# Mutations in a nanobody designed against a bacterial toxin

The target was a bacterial toxin, or possibly one domain of it: MKYEWDSEKNEWLKEERGISFEKILFHLARGDVWKLTDHPDQENYPGQRIYFVVVEDYIYLVPHVVEKDDIFLKTIIPSRKATQAYKKEQEG

The starting nanobody, numbered sequentially along its chain, was: EVQLLESGGGEVQPGGSLRLSCAASGFDLGGSTMSWYRQAPGKQREWVSTIYENGIIFYAESVKGRFTISRDNAKNTLYLQMSSLRAEDTAVYYCAREDDGGDHWDDDDDDYVWGQGTLVTVKP

All structures and binding outcomes described here were predicted by computation, not measured.

## Trial 1: G31Y

Binder G31, in CDR1, had no steady contact with the target. The G31Y variant was predicted to be about as good a binder as the starting design, which remained the running best. The tyrosine only grazed target R17, so its ring probably added little, although a few contacts shifted elsewhere.

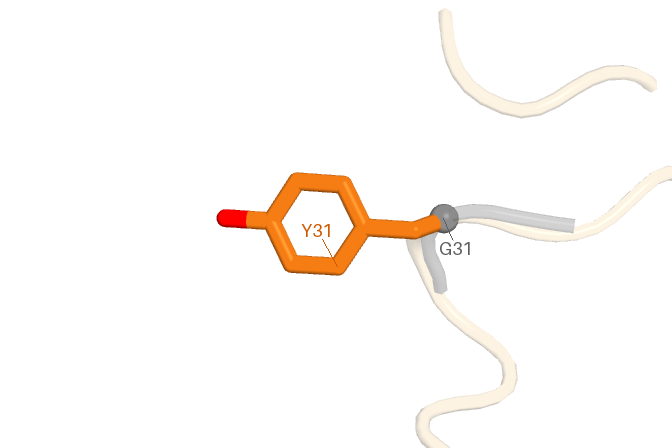
G31Y, with the old residue in gray and the new in orange; target residues, blue in close-ups, are too distant to appear here. The close-ups each come from a single predicted structure, whose polar contacts are dashed; the discussion ignores those that don't recur across predictions.

## Trial 2: N54K/G101S/G102P/H104Y

Binder N54, in CDR2, made backbone hydrogen bonds to target H39 and Y45, hydrogen-bonded to Q48 and rested against P63. In CDR3, G101 and G102 brushed the target around R17, and H104 brushed target Y58.

The predicted outcome for engagement of the target was a large loss, and no reliable pose emerged. Lysine may have been repelled by nearby target K74, but the four mutations could not be judged separately.

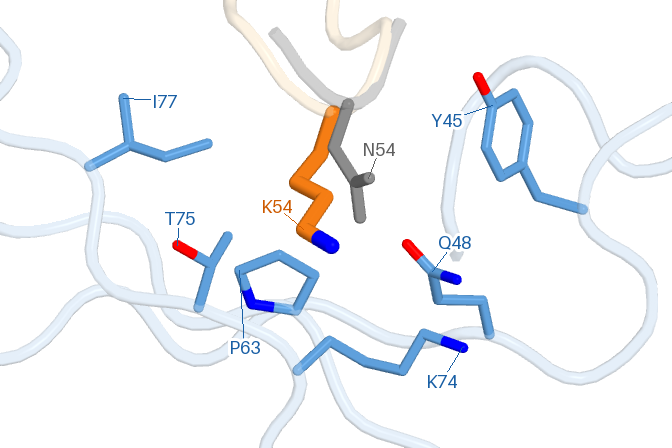
N54K overlaid on the earlier pose, near target Y45, Q48, P63 and K74.

## Trial 3: E53R/G55R/G102A/D109L

Binder E53, in CDR2, formed a salt bridge with target R17 and lay against I77. The other three made only glancing contacts: G55 with target H39 and Y45, G102 around target R17, and D109 with target R80.

This form was predicted to grip the target far less tightly and could not be placed with confidence. Every charge change made the binder more positive, which plausibly suited a site rich in arginine and lysine poorly.

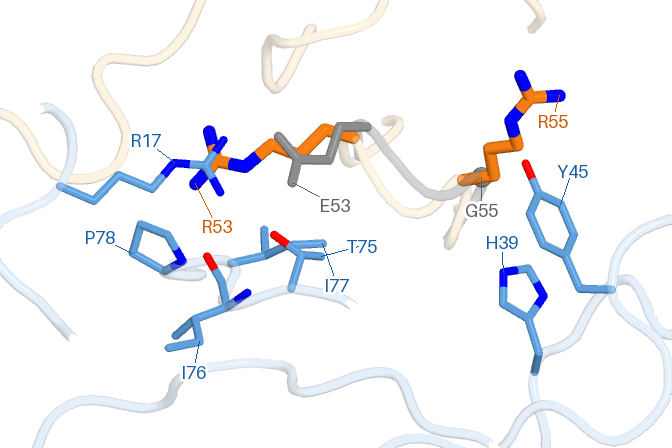
E53R and G55R overlaid on the earlier pose, near target R17, H39, Y45 and I77.

## Trial 4: E53P/F58L/G101S/H104Y

Binder E53 paired with target R17, while binder F58, also in CDR2, nestled against target F52, L61 and K81. Binder G101 and H104 made marginal contacts.

With these mutations, the modelled association deteriorated sharply, leaving no dependable pose. Losing a salt bridge and an aromatic surface together could account for that.

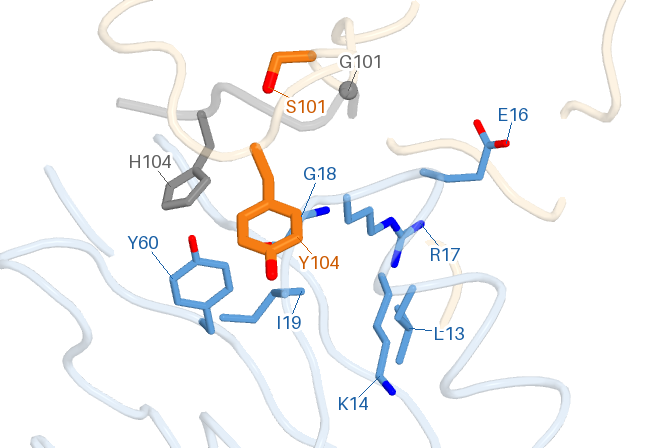
H104Y and G101S overlaid on the earlier pose, near target E16, R17 and Y60.

## Trial 5: G31Y/D100Q/H104F/D108S

Binder G31 had no steady partner, and CDR3 residues D100, H104 and D108 only skimmed target R17, Y58 and R80, respectively.

Against the target, this form was predicted to perform far worse than the running best. Its placement was uncertain, and such faint original contacts did not explain the loss, though removing two negative charges may have mattered.

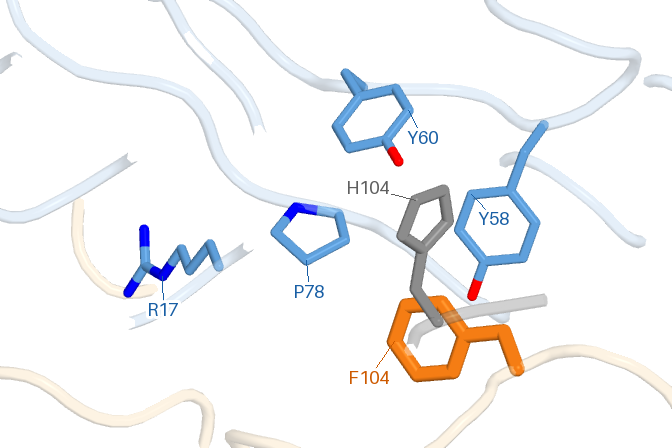
H104F overlaid on the earlier pose, near target R17, Y58, Y60 and P78.

## Trial 6: D99Y

Binder D99, in CDR3, made no lasting contact with the target. The D99Y variant was predicted to be a far worse binder than the running best, with no reliable pose. Direct contacts offered no explanation; the aspartate may have influenced the shape or charge of this version of the loop.

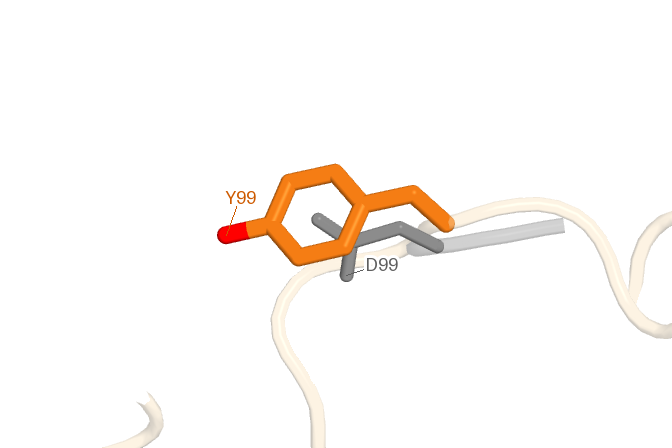
D99Y overlaid on the earlier pose, with no target residue close enough to draw.

## Trial 7: G101N/D107L

In CDR3, G101 lightly touched target E16 and R17, and D107 lightly touched target R80. The computed outcome for engagement was a large loss, and the binder's position was unresolved. Lost glycine flexibility or weaker attraction to target R80 were possible causes.

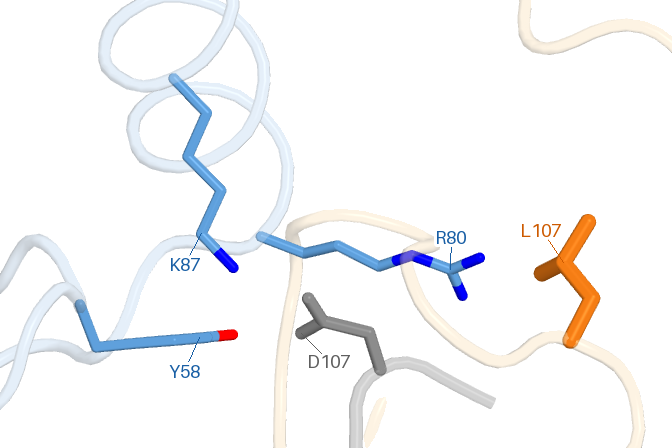
D107L overlaid on the earlier pose, near target Y58, R80 and K87.

## Trial 8: G31Y/N54D/D99Y/G102P

Of these binder residues, only N54 was well engaged, with target H39, Y45, Q48 and P63. Binder G102 skimmed target E16, R17 and G18, while binder G31 and D99 had no steady partners.

This form was predicted to grip the target more tightly and became the running best, carrying all four mutations forward.

Binder D54 kept target H39 and P63 and added a salt bridge to K74. Binder Y99 made a backbone hydrogen bond to target R80, binder P102 settled against target Y58, and binder Y31 remained unengaged. Elsewhere, binder E53 and E98 gained salt bridges to target K9 and R80, respectively, and binder D100 hydrogen-bonded to target Y58.

D99Y had been harmful alone, so its effect evidently depended on its companions. Proline may have helped reshape CDR3, but no single mutation could be credited.

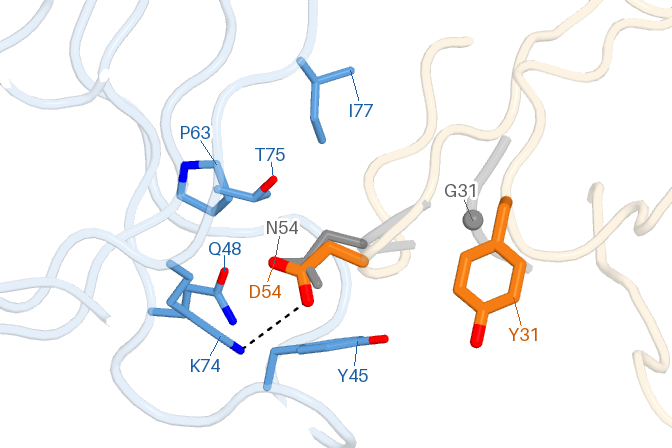
N54D and G31Y, with target Y45, Q48, P63 and K74.

## Trial 9: E53W/D54Y/G101I/P102S

Binder E53 bridged to target K9 and R17, and binder D54 to target K74. Binder G101 and P102 met target Y58 through a backbone hydrogen bond and packing, respectively.

With these mutations, the predicted association deteriorated greatly, and no trustworthy pose remained. Removing both CDR2 acids while altering the glycine-proline pair may have disturbed two parts of the interface at once.

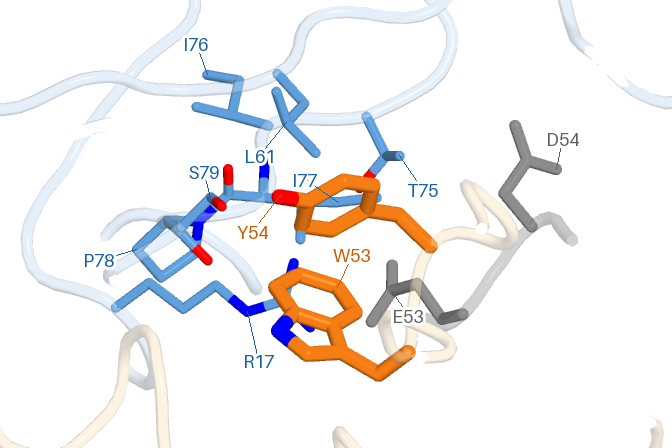
D54Y and E53W overlaid on the earlier pose, near target R17, L61, T75 and I77.

## Trial 10: P102Y

Binder P102 rested on the ring of target Y58. The P102Y form was predicted to perform far worse than the running best.

The tyrosine lay against target Y60 instead, and binder H104 met target Y58. Binder E98 and Y99 lost their bonds to target R80, although binder D108 gained one. Proline's compact, restrictive ring had probably supported a more favorable loop shape.

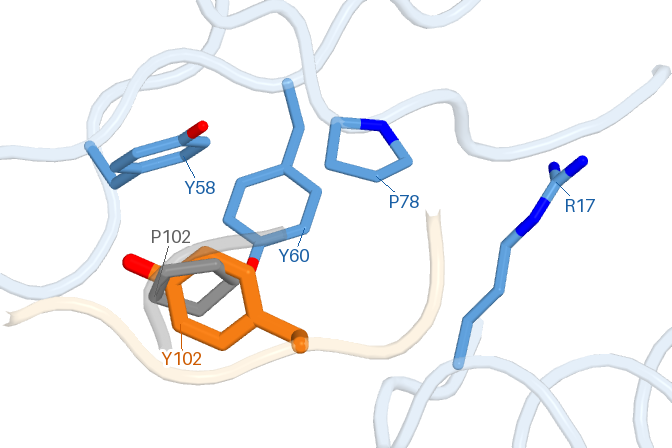
P102Y, with the old binder overlaid on the new pose, near target R17, Y58, Y60 and P78.

## Trial 11: Y52E/D54Y/E98D/W105D

Binder Y52, in CDR2, covered target L61, I77 and S79 and hydrogen-bonded to S79. Binder D54 and E98 paired with target K74 and R80, respectively, and W105, in CDR3, leaned on target Y58 and K87.

This variant was predicted to be a far worse binder than the running best.

Binder E52 kept only target S79, the shorter D98 scarcely reached target R80, and D105 had no steady partner. Binder Y54 fitted against target Y45, Q48, P63 and K74, so the damage more likely came from the lost aromatic packing at 52 and 105 and the broken salt bridges.

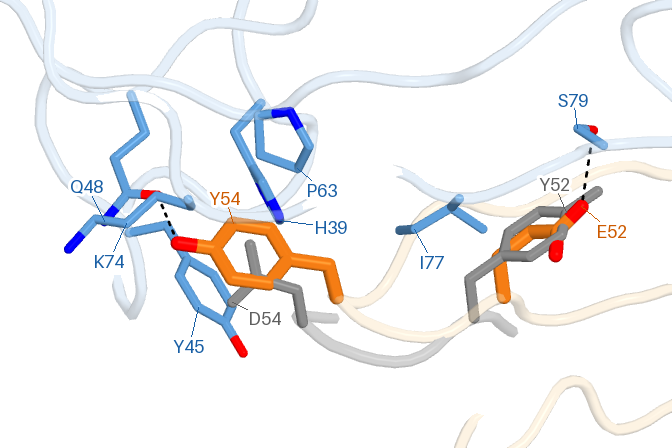
D54Y and Y52E, with target Y45, Q48, K74, I77 and S79.

## Trial 12: G55N

Binder G55, in CDR2, lay just within reach of target H39, P40 and Y45. The predicted outcome of G55N for engagement was a large improvement, and the variant became the running best.

The asparagine packed against target Y45. Binder Y31 now reached target W12 and R17, and binder I56 reached target P40, although binder W47, I56 and F58 each lost some packing. Giving target Y45 a side chain to rest against probably helped, perhaps by reseating the binder.

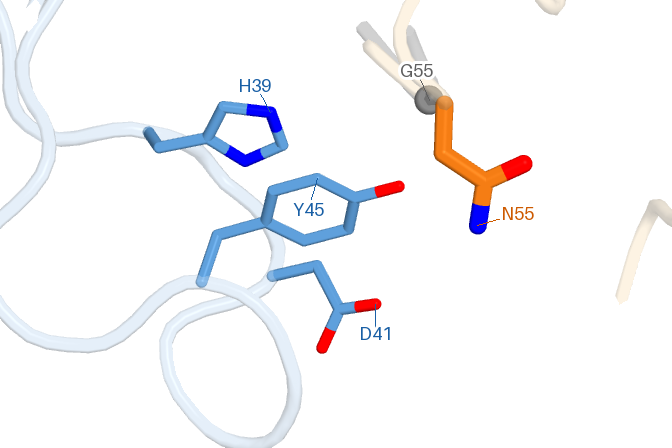
G55N, with target H39, D41 and Y45.

## Trial 13: D54Y/I57P

Binder D54 had a backbone hydrogen bond to target H39, packing with P63 and K74, and a salt bridge to K74. Binder I57, also in CDR2, only grazed target P40.

The D54Y/I57P form was predicted to grip more tightly, and both mutations passed into the running best.

Binder Y54 kept the backbone bond and spread across target Y45, P63, K74 and T75, while binder P57 sat against target P40. Binder W47 and F58 regained packing, though I56 lost some. Broader surface contact apparently outweighed the lost charge pairing, but the shares of the two mutations were unknown.

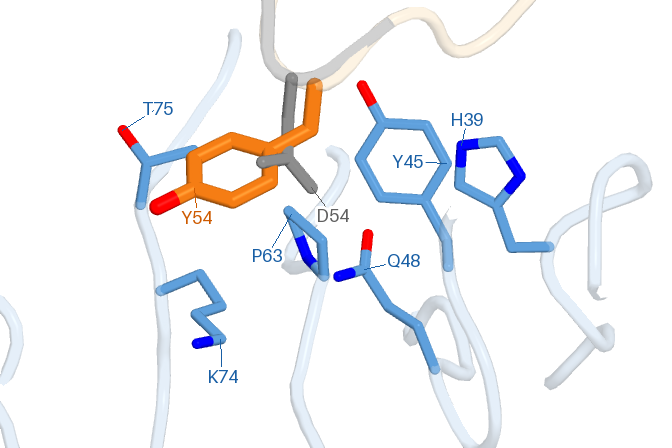
D54Y, with target H39, Y45, P63, K74 and T75.

## Trial 14: Y31N/Y99W/D107N/Y112V

Binder Y31 made a backbone hydrogen bond to target R17. The three CDR3 residues converged on target R80: Y99 through a backbone hydrogen bond, D107 through a salt bridge and Y112 through a hydrogen bond.

With these mutations, the modelled association deteriorated. Binder W99 kept its backbone bond, but N31, N107 and V112 had no steady contacts. A thinner network around target R80 was a likely contributor.

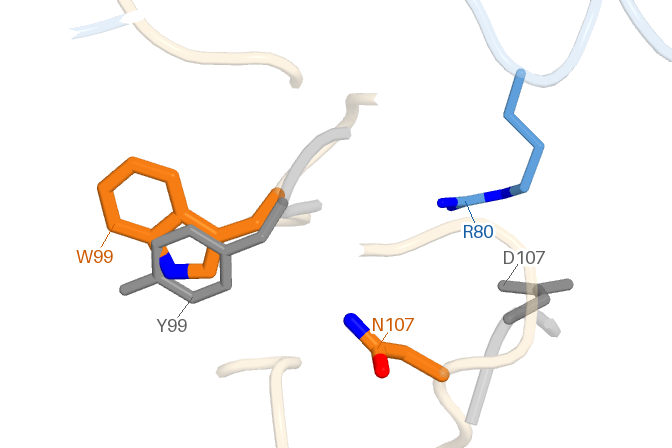
D107N and Y99W, with target R80.

## Trial 15: Y52D

Binder Y52 lay across target L61, I77 and S79, hydrogen-bonding to the serine. The Y52D form was predicted to perform far worse than the running best.

Aspartate retained only target I77, and neighboring binder E53 lost its bonds to target K9 and T75. Extra contacts from binder Y54 did not compensate. A short, charged side chain seemed ill suited to this largely hydrophobic patch, consistent with the earlier variant containing Y52E.

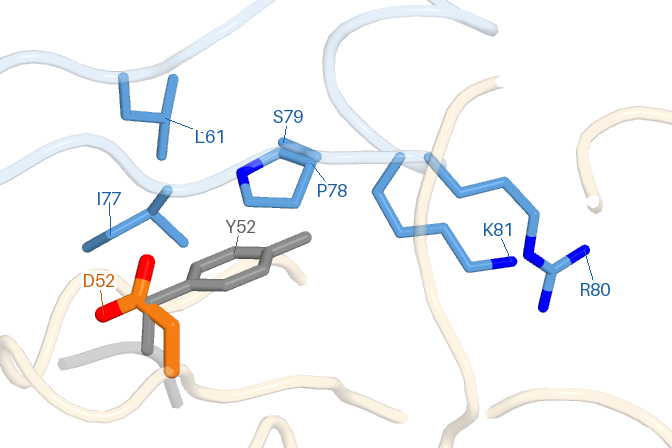
Y52D, with target L61, I77 and S79.

## Trial 16: E53P

Binder E53 formed salt bridges with target K9 and R17, hydrogen-bonded to T75, and packed against T75 and I77. The E53P variant was predicted to be a worse binder than the running best.

Proline kept only target I77, and binder Y31 lost its bond to target R17. The missing carboxylate was the simplest explanation, although proline may also have constrained the backbone.

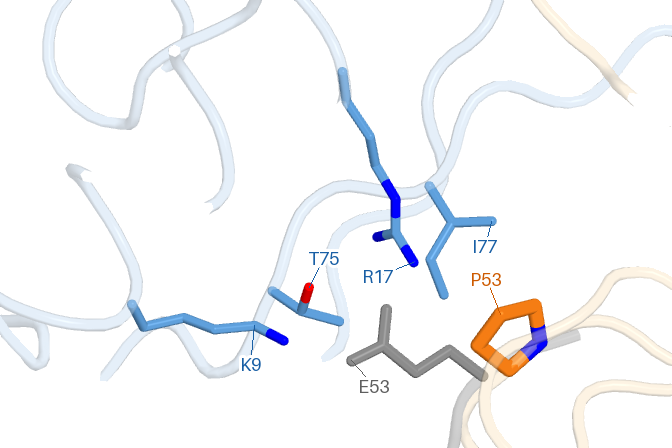
E53P, with target K9, R17, T75 and I77.

## Trial 17: Y52W/Y54L/D100L/D107E

Binder Y52 and Y54 covered the target patches around I77 and P63, respectively. Binder D100 hydrogen-bonded to target Y58 and the backbone of R80 while lying along P78 to R80, and binder D107 paired with target R80.

The predicted outcome for engagement was a large loss, with no credible pose. Leucine could not reproduce the side-chain hydrogen bonding of D100, and tryptophan may have crowded position 52, but neither effect was isolated.

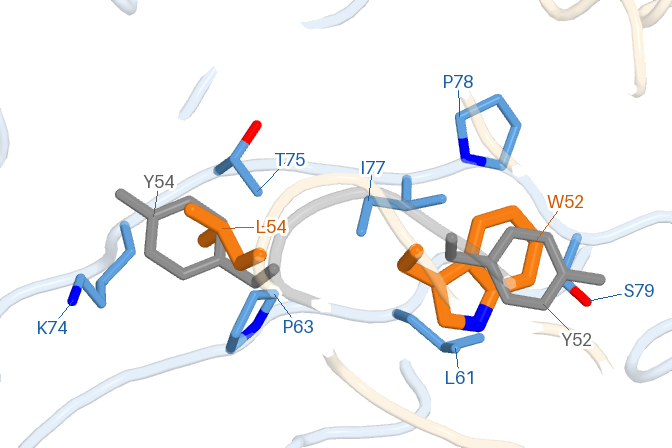
Y54L and Y52W overlaid on the earlier pose, near target L61, P63, K74 and I77.

## The overall best: G31Y/N54Y/G55N/I57P/D99Y/G102P

The design from trial 13 ranked highest and was predicted to bind far better than the start, with a confidently modelled interface.

Its sequence was: EVQLLESGGGEVQPGGSLRLSCAASGFDLGYSTMSWYRQAPGKQREWVSTIYEYNIPFYAESVKGRFTISRDNAKNTLYLQMSSLRAEDTAVYYCAREYDGPDHWDDDDDDYVWGQGTLVTVKP

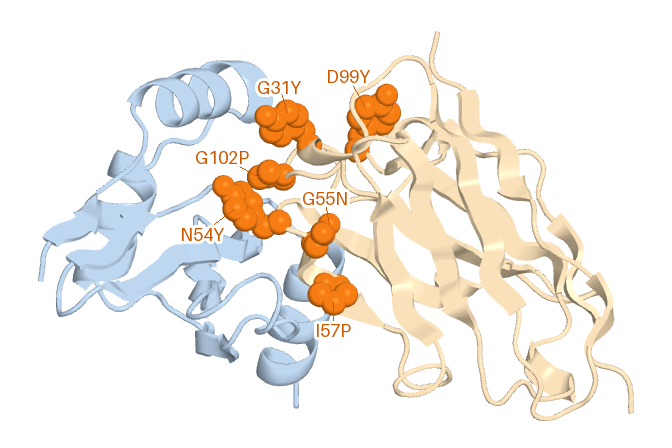
The final complex, with the target in pale blue, the binder in pale orange and side chains that differ from the start as orange spheres.

## What this target wants from a binder

The predictions favored a CDR2 that combined aromatic packing with a well-placed acid. Single mutations supported tyrosine at binder position 52 over target L61 and I77, glutamate at 53 facing target K9 and R17, and asparagine rather than glycine at 55 beside target Y45. Binder Y54 and P57 were favored as a pair, while F58 and framework W47 supplied packing around target K81.

In CDR3, the predictions favored proline at 102 against target Y58 and Y60. The best model surrounded target R80 with the binder's acidic E98, D100, D107 and D111, along with the aromatic W105 and Y112, although those positions were not tested individually.

The predictions disfavored an acid at binder position 52, proline at 53 and tyrosine at 102. They also disfavored combinations that put positive charge into CDR2 or stripped target R80 of its partners. These preferences could depend on context, since tyrosines at binder positions 54 and 99 appeared both in poorly ranked variants and in the best design.